# Fitting a nanobody to a DNA polymerase beta domain

How can one binder satisfy a cluster of acidic side chains while covering the oily surface beside it? Buried charges need polar partners, whereas hydrophobic groups need close packing. This site, on a DNA polymerase beta domain-containing protein from Cyanophyceae, presents both problems. Every structure and binding outcome here is a computational prediction, with no assay behind it.

Target sequence, possibly a single domain: MDLSSDILITRLREHAPIWSERFGVRSLRMFGSWARGTATPGSDVDLLVEFEGPATARRFYGLQLFLEDLLQQPIDLVTERALREELRSSVEADAITL

Starting nanobody: QVQLVESGGGLVRPGGSLRLSCAASGSILEIYRVGWYRQAPGKQRELVARISPGGITYYADSVKGRFTISRDNAKNAVYLQMNSLKPEDTAVYYCNARPSKYAAEDYWGQGTQVTVSS

Predicted complex (target, then binder):
């Protein structure tokens, strides 16, 4: 079974009640090669997250591990605050809201 | 602040084995993506192996089947087992930990020398 962007998005959206409530996620967006449709099998799933409060270690890495288990893909998770400013425009241009 | 310390480098004959260790202050290695890079004199630093927080691994083609990256969360350590070493593997090996390739911060160790020679 081939993994596709649509499958990833569907799985993420289906589990949104879980990852949003358990980890306090205000918004989660997918960007990068999977969002553009250019990913290869080993590509990271690039995700931009905003939390309902402080990005504590428990929230951030709990979410990271949950999503890696859910998707069986490596996850590159970055918070809005940690994102390098020079990359913001390109990340926003790709972003798909989950 | 995070500090990474590599160990396990040394001199070994072709065909030999070494096990590199990467230890961190605090428990961040279980929750960061961790990679081993290497740099030979006059060459660019190159990714050798990487392990995600969830245990998903990647290997450069030049080392597949010979090197194994692993994580031991009880010891807060990441290892690179290097078997069937070749002279081409001679380099300084660096451990890297980063939360994201899109964030400004990442952490590097000081490096450990691996020399494969007769």
């Amino acid at each position: 079974m081939d993994l596709s962007s649509d499958i990833l998005i569907t799985r993420l959206r289906e589990h949104a009640p879980i990852w949003s409530e358990r980890f306090g996620v205000r918004s989660l967006r997918m960007f990068g090669s999977w969002a553009r449709g250019t990913a290869t099998p080993g590509s990271d799933v690039d995700l931009l997250v905003e939390f309902e409060g402080p990005a504590t270690a428990r929230r951030f890495y709990g979410l990271q591990l949950f999503l890696e288990d859910l998707l069986q893909q490596p996850i590159d998770l970055v918070t809005e605050r940690a994102l390098r400013e020079e990359l913001r425009s390109s990340v926003e241009a790709d972003a798909i809201t989950l | 602040q995070v500090q990474l310390v590599e160990s396990g480098g040394g001199l070994v004959r072709p065909g030999g084995s070494l096990r590199l260790s990467c230890a961190a202050s605090g428990s961040i290695l279980e929750i960061y993506r961790v990679g081993w890079y290497r740099q030979a004199p006059g060459k660019q630093r190159e990714l050798v192996a990487r392990i995600s927080p969830g245990g998903i691994t990647y290997y450069a083609d030049s080392v597949k089947g010979r090197f194994t990256i692993s994580r031991d969360n009880a010891k807060n350590a990441v290892y690179l087992q290097m078997n069937s070493l070749k002279p081409e593997d001679t380099a300084v090996y660096y451990c890297n930990a980063r939360p994201s390739k899109y964030a400004a911060e990442d952490y590097w160790g000081q490096g450990t020398q691996v020399t494969v020679s007769s």

Numbering is sequential along each chain and follows no antibody scheme. All swaps are in the nanobody, and each candidate is built from and compared with the reference, the best design so far.

## 1. p.Ser52Gly and p.Ser100Val

What happens when two binder hydroxyls go? Ser52 in CDR2 hydrogen-bonds to target Glu68, while Ser100 in CDR3 bonds to target Asp76 and rests against Val78.

Computed binding goes down, and no reliable pose emerges. Losing either hydrogen bond could be responsible.

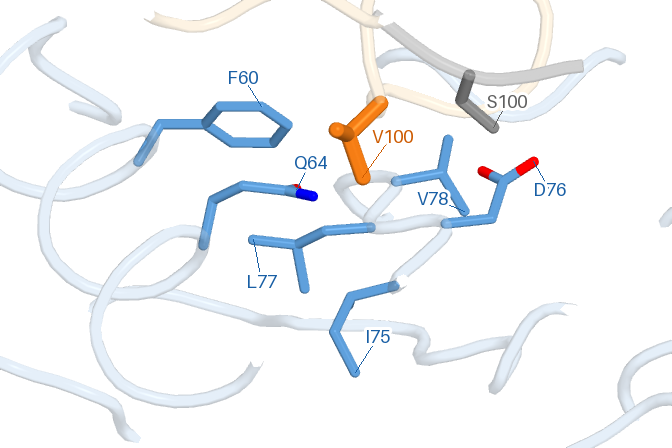
The p.Ser100Val swap overlaid on the reference pose, with the old side chain gray, the new one orange, and target residues, including Asp76 and Val78, blue. Here and below, any dashes link polar atoms that lie close in one sampled model; the text goes by what most predictions agree on, which may be fewer bonds.

## 2. p.Ser100Ala and p.Ala103Leu

How does a more hydrophobic CDR3 fare? Binder Ser100 contacts target Asp76 and Val78, and binder Ala103 lies against target Ala82.

The pair is expected to hurt, leaving the nanobody's placement uncertain. Like valine, alanine cannot make serine's side-chain hydrogen bond, though leucine's bulk may also matter.

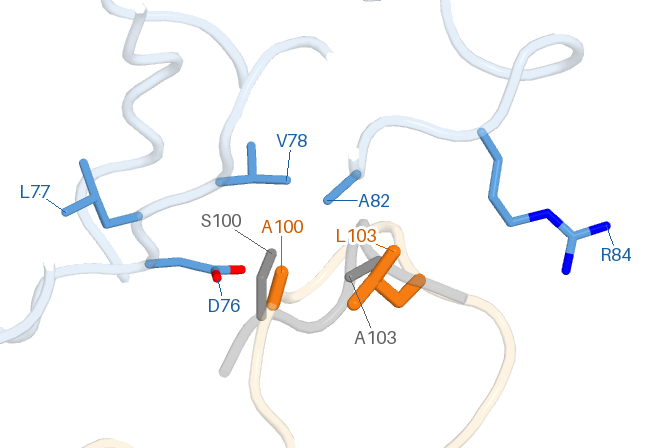
The p.Ala103Leu and p.Ser100Ala swaps near target Asp76, Val78 and Ala82.

## 3. p.Ile31Phe and p.Tyr32Met

What if CDR1 carries its aromatic ring one position earlier? Binder Ile31 leans on target Tyr61, while binder Tyr32 has no lasting target contact.

Predicted binding falls, without a clear docking arrangement. Phenylalanine may fit poorly against Tyr61, or the lost tyrosine may support the loop.

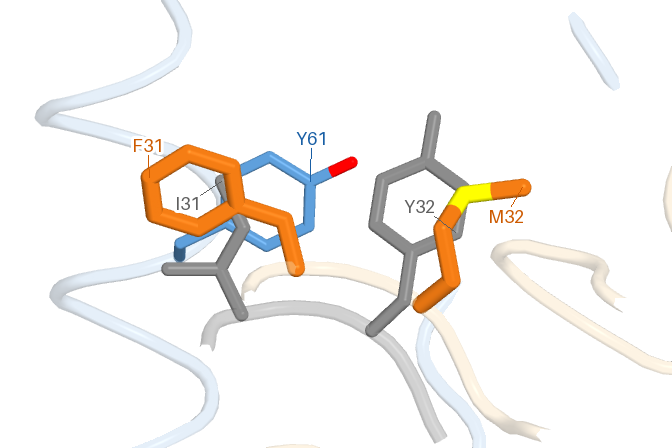
The p.Ile31Phe and p.Tyr32Met swaps beside target Tyr61.

## 4. p.Tyr102Ser

Can serine stand in for tyrosine in CDR3? Binder Tyr102 nestles among target Phe31, Asp46, Asp76, Val78 and Leu87, hydrogen-bonds to Asp46, and pairs backbone to backbone with Arg84.

This single swap lowers computed binding and yields no dependable complex. Serine keeps a hydroxyl but is probably too short to fill the pocket or reach Asp46.

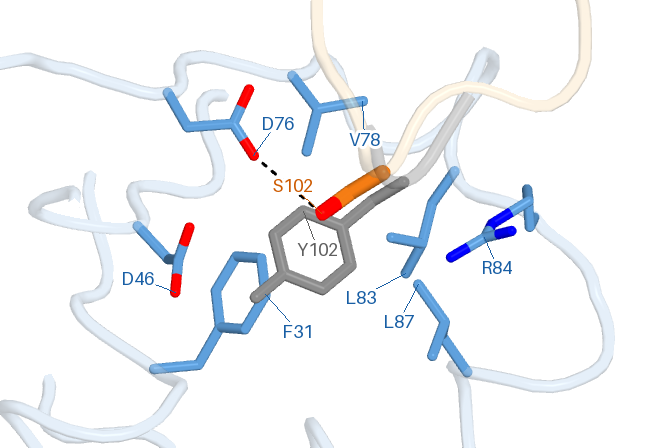
The p.Tyr102Ser swap among target Phe31, Asp46, Val78 and Leu87.

## 5. p.Tyr102Glu

What about a longer, charged side chain where binder Tyr102 fills that pocket and bonds to target Asp46?

Glutamate is also expected to hurt, and its contacts are unresolved. It lacks the ring and would probably be repelled by target Asp46 and Asp76.

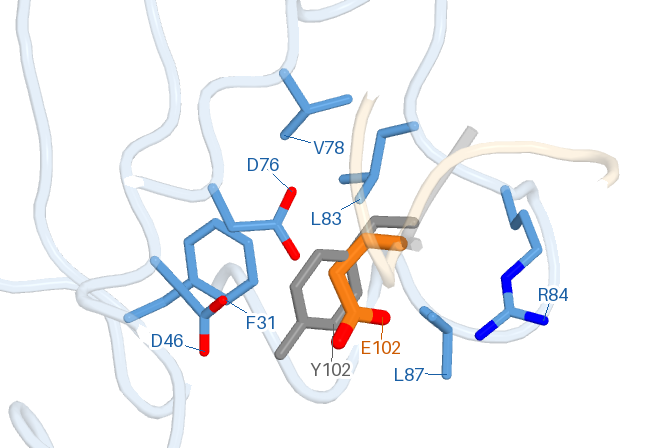
The p.Tyr102Glu swap near target Phe31, Asp46 and Asp76.

## 6. p.Arg33Leu, p.Arg50Lys and p.Pro53Asp

How does the site respond to a less positive binder? Arg33 in CDR1 forms salt bridges with target Asp44 and Asp76. In CDR2, Arg50 grazes target Asp44 and Pro53 meets target Gln64.

Computed binding drops, with no settled pose. Adding an acid while removing a base may suit this acidic surface poorly, but no swap is isolated.

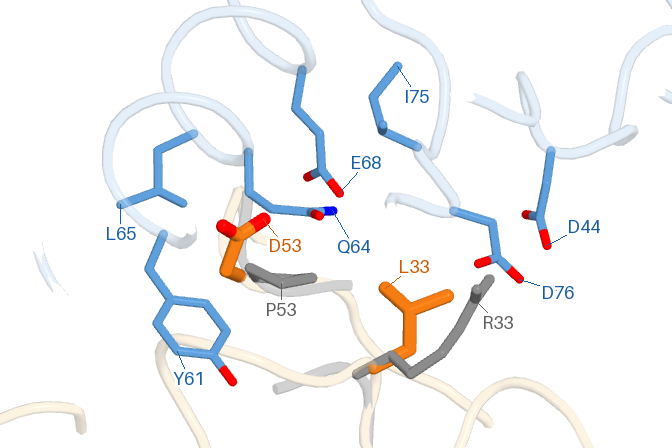
The p.Pro53Asp and p.Arg33Leu swaps on the reference pose, near target Asp44, Gln64 and Asp76.

## 7. p.Gly54Thr, p.Ile56Arg and p.Ala103Ile

What do larger side chains do here? In CDR2, Gly54 bonds through its backbone to target Glu68, and Ile56 covers target Gln72, Gln73 and Pro74. Binder Ala103 touches target Ala82.

Together they are expected to hurt. No trustworthy structure shows why, though the CDR2 turn may need glycine's backbone freedom.

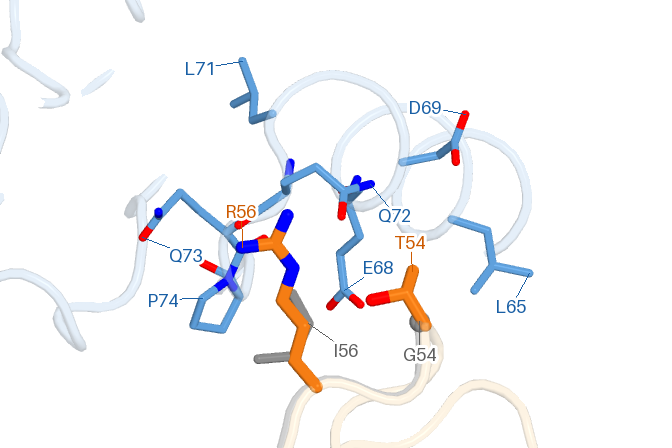
The p.Ile56Arg and p.Gly54Thr swaps on the reference pose, near target Glu68, Gln72 and Pro74.

## 8. p.Leu29Ile, p.Glu30Arg and p.Ser52Phe

What follows from altering CDR1 while adding a ring to CDR2? Binder Leu29 and Glu30 lack steady target contacts, whereas Ser52 bonds to target Glu68.

Modelled binding declines, and the complex is poorly defined. Phenylalanine cannot keep that hydrogen bond and may crowd the site, although the other swaps could contribute.

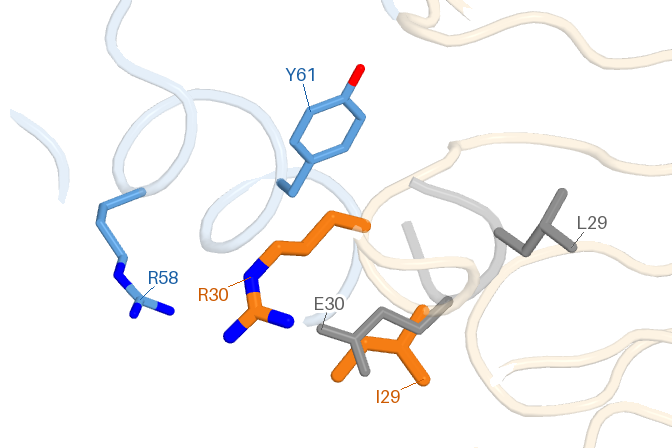
The p.Glu30Arg and p.Leu29Ile swaps on the reference pose, near target Arg58 and Tyr61.

## 9. p.Tyr58Thr

Does it matter if Tyr58, a CDR2 residue with no consistent target contact, shrinks?

Computed binding goes up sharply, and this candidate replaces the starting design as the reference. Thr58 makes no steady contact either, so direct interactions do not explain the gain. Binder Arg98 is no longer close to the like-charged target Arg84, which suggests that removing the ring lets the nanobody settle differently.

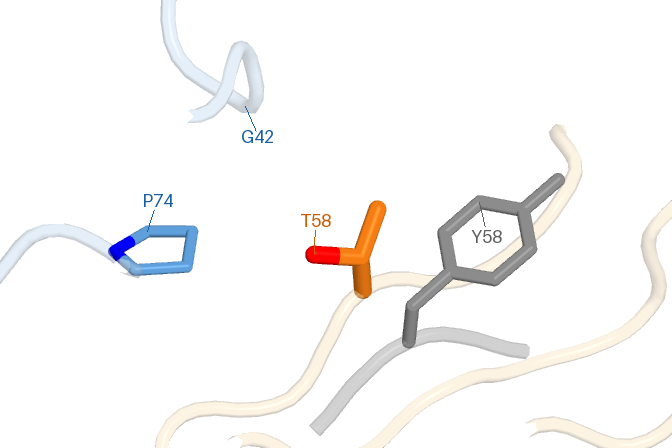
The p.Tyr58Thr swap near target Gly42 and Pro74.

## 10. p.Lys101Tyr and p.Tyr102Met

Can the CDR3 tyrosine move one place back? Binder Lys101 makes a salt bridge with target Asp44 and backbone hydrogen bonds with Asp76 and Arg84. Binder Tyr102 occupies the pocket by target Phe31.

The move is expected to hurt badly, and no credible pose remains. It probably sacrifices both a charge pair and the ring's fit.

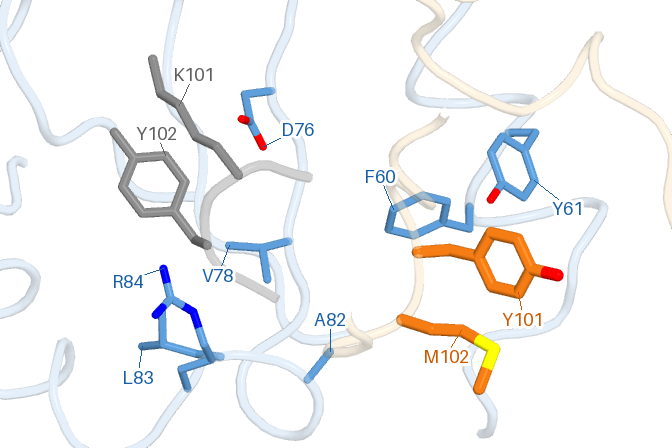
The p.Tyr102Met and p.Lys101Tyr swaps on the reference pose, near target Asp76, Val78 and Arg84.

## 11. p.Glu30Ala and p.Ala104Pro

What comes of removing a CDR1 acid and stiffening CDR3? Binder Glu30 has no regular target partner, and Ala104 rests on target Arg84.

The pair is expected to help, and both swaps enter the reference. Pro104 keeps the Arg84 contact, while Ala30 gains no firm one. Binder Ala103 loosens from target Ala82 and binder Arg98 again approaches Arg84, so contacts offer little explanation. Proline may preorganize the loop, or less negative charge may suit this target.

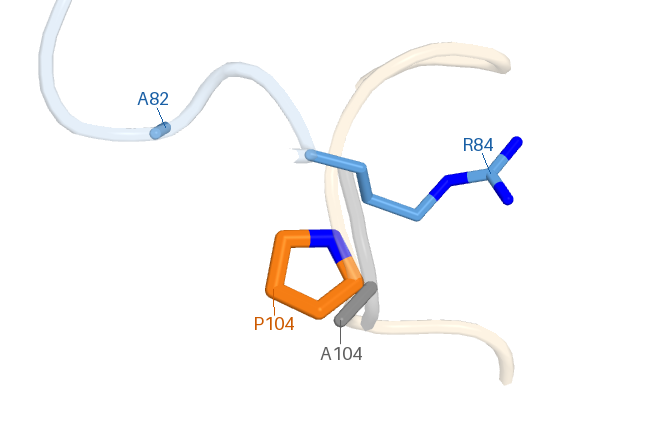
The p.Ala104Pro swap beside target Ala82 and Arg84.

## 12. p.Gly54Asp, p.Ile56Leu and p.Thr58Leu

How does CDR2 take an acid and two leucines? Its Gly54 bonds to target Glu68, its Ile56 lies across Glu68, Gln72, Gln73 and Pro74, and its Thr58 skims Gly42 and Pro74.

Computed binding goes down steeply, with no reliable geometry. Repulsion between the new aspartate and Glu68 is plausible, though either leucine could also fit poorly.

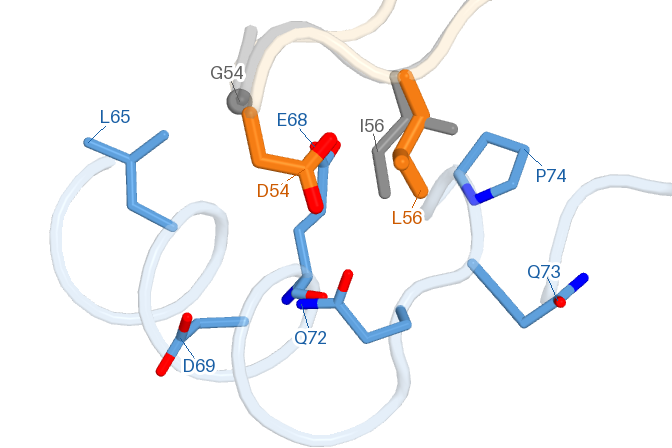
The p.Ile56Leu and p.Gly54Asp swaps on the reference pose, near target Glu68, Gln73 and Pro74.

## 13. p.Pro53Thr, p.Ala103Leu and p.Pro104Ser

What if two prolines go and an alanine grows? Binder Pro53 and Pro104 sit against target Gln64 and Arg84 respectively, while binder Ala103 brushes target Val78, Ala82 and Arg84.

This combination is expected to hurt greatly. Thr53 still meets Gln64 and Leu103 presses against Val78 and Ala82, but Ser104 hardly reaches Arg84. Binder Lys101 gains a salt bridge to target Asp76 yet loses its backbone bond to Arg84. Looser loops may outweigh the added contacts.

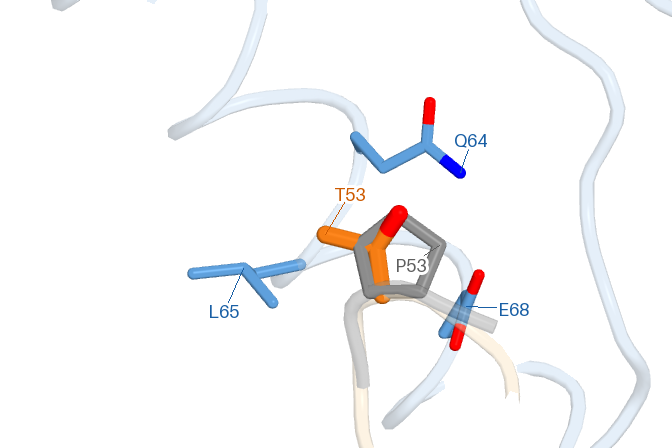
The p.Pro53Thr swap near target Gln64, Leu65 and Glu68.

## 14. p.Ile31Phe, p.Arg50Val and p.Tyr102Asp

What results from one swap in each loop? Binder Ile31 touches target Tyr61, binder Arg50 now forms a salt bridge with target Asp44, and binder Tyr102 fills its pocket beside target Asp46.

Predicted binding plunges, and the nanobody cannot be placed with confidence. Aspartate probably shares glutamate's mismatch with the pocket, and losing the salt bridge may add to the cost.

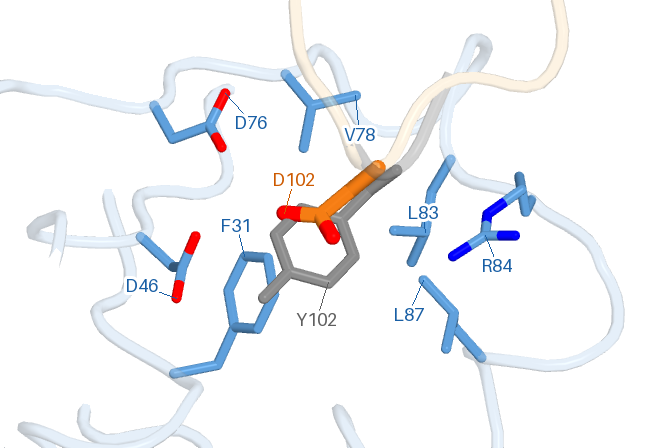
The p.Tyr102Asp swap among target Phe31, Asp46, Asp76 and Leu87.

## 15. p.Arg33Asn, p.Ser52Thr and p.Pro99Leu

Can charge be traded for hydrophobic bulk? Binder Arg33 bridges target Asp44 and Asp76. Binder Ser52 bonds to target Glu68 and touches Pro74, while Pro99 in CDR3 only skirts target Tyr61, Asp76 and Leu77.

Computed binding goes up, and all three swaps join the reference. Leu99 reaches target Phe60, Thr52 preserves serine's contacts, and Asn33 just grazes target Ile75. Binder Pro53 and Ala103 gain packing on target Tyr61 and Ala82 respectively, and binder Arg98 leaves target Arg84. Better packing may repay the lost salt bridges, though no single swap can take the credit.

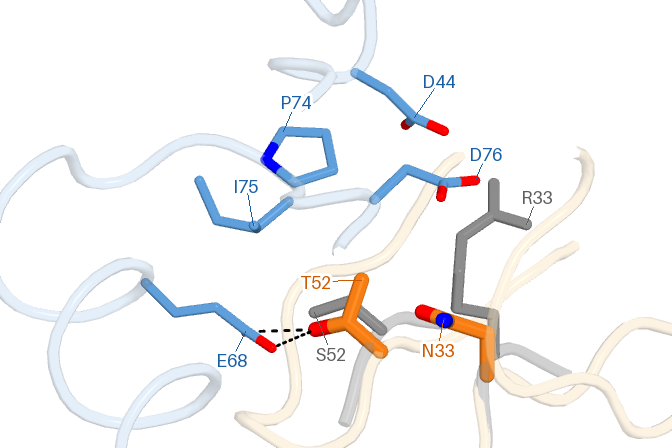
The p.Ser52Thr and p.Arg33Asn swaps near target Glu68, Pro74, Ile75 and Asp76.

## 16. p.Ala30Glu and p.Ala103Ser

Do polar groups make a difference where binder Ala30 lightly touches target Tyr61 and binder Ala103 meets target Ala82?

Computed binding stays about level, so the reference stands. Glu30 packs against and hydrogen-bonds to Tyr61, and Ser103 retains the Ala82 contact. The new bond may merely replace one to water.

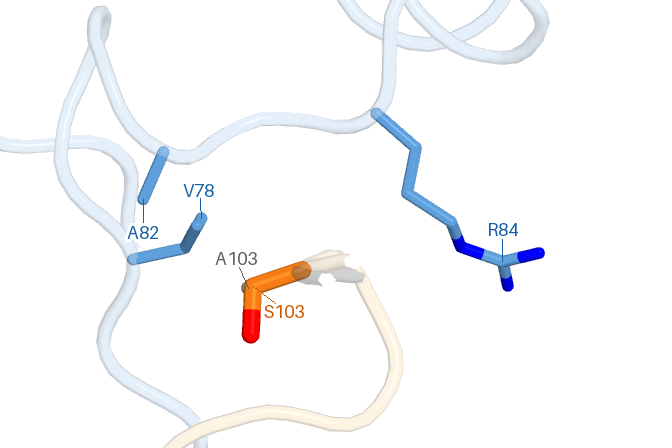
The p.Ala103Ser swap near target Val78, Ala82 and Arg84.

## 17. p.Gly54Glu and p.Lys101Tyr

How do glutamate and tyrosine serve at two anchoring positions? Binder Gly54 bonds to target Glu68, while binder Lys101 pairs with target Asp44 and makes backbone bonds to Asp76 and Arg84.

They are expected to hurt severely, and the binding mode is unclear. Placing an acid beside Glu68 and removing a positive partner from Asp44 are both likely costs.

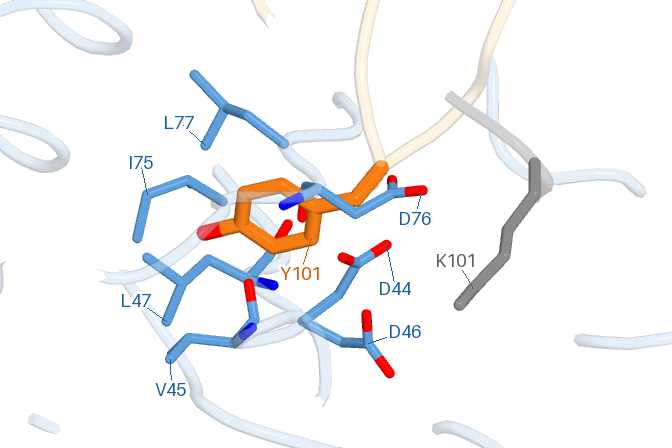
The p.Lys101Tyr swap on the reference pose, near target Asp44, Asp46 and Asp76.

## 18. p.Ala30Gly, p.Pro53Thr and p.Lys101Arg

What if position 101 stays positive while two other positions change? Binder Ala30 brushes target Tyr61, binder Pro53 contacts Tyr61 and Gln64, and binder Lys101 engages target Asp44, Asp76 and Arg84.

Computed binding goes down. Yet Arg101 forms salt bridges with target Asp44, Asp46 and Asp76, and binder Thr53 and Asn33 both hydrogen-bond to Gln64. These contacts do not explain the decline, which may reflect the flexibility of gaining glycine and losing proline.

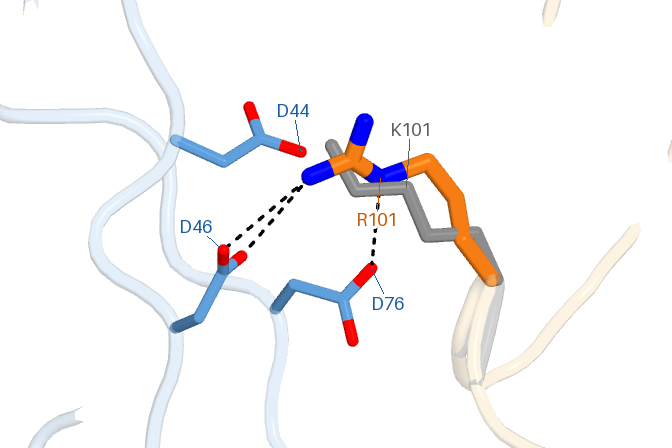
The p.Lys101Arg swap beside target Asp44, Asp46 and Asp76.

## What this target wants

The best design is candidate 15, with a confidently modelled interface and far better predicted binding than the start. It carries p.Glu30Ala, p.Arg33Asn, p.Ser52Thr, p.Tyr58Thr, p.Pro99Leu and p.Ala104Pro.

Final nanobody: QVQLVESGGGLVRPGGSLRLSCAASGSILAIYNVGWYRQAPGKQRELVARITPGGITTYADSVKGRFTISRDNAKNAVYLQMNSLKPEDTAVYYCNARLSKYAPEDYWGQGTQVTVSS

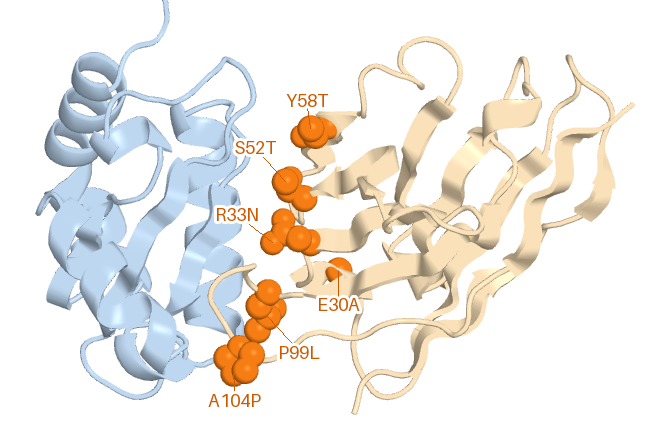
The final complex, with the target pale blue, the binder pale orange, and side chains that differ from the start as orange spheres.

In CDR3, the predictions favor tyrosine at 102, whose ring fills a partly hydrophobic pocket while it bonds to target Asp46. Around it, they favor a small hydroxyl at 100 for target Asp76, lysine at 101 for Asp44, leucine at 99 against Phe60, and proline at 104 against Arg84.

In CDR2, they favor arginine at 50 for target Asp44, a small hydroxyl at 52 and glycine at 54 for Glu68, proline at 53 against Gln64, and isoleucine at 56 over Pro74. Threonine is preferred to tyrosine at 58. In CDR1, Ile31 covers target Tyr61. Only positions 58 and 102 are tested alone, so the other preferences are more tentative.

The predictions argue against acids at binder positions 54 and 102, against removing the hydroxyls at 52 and 100, and against giving up the prolines at 53 and 104, even when the resulting model shows extra contacts.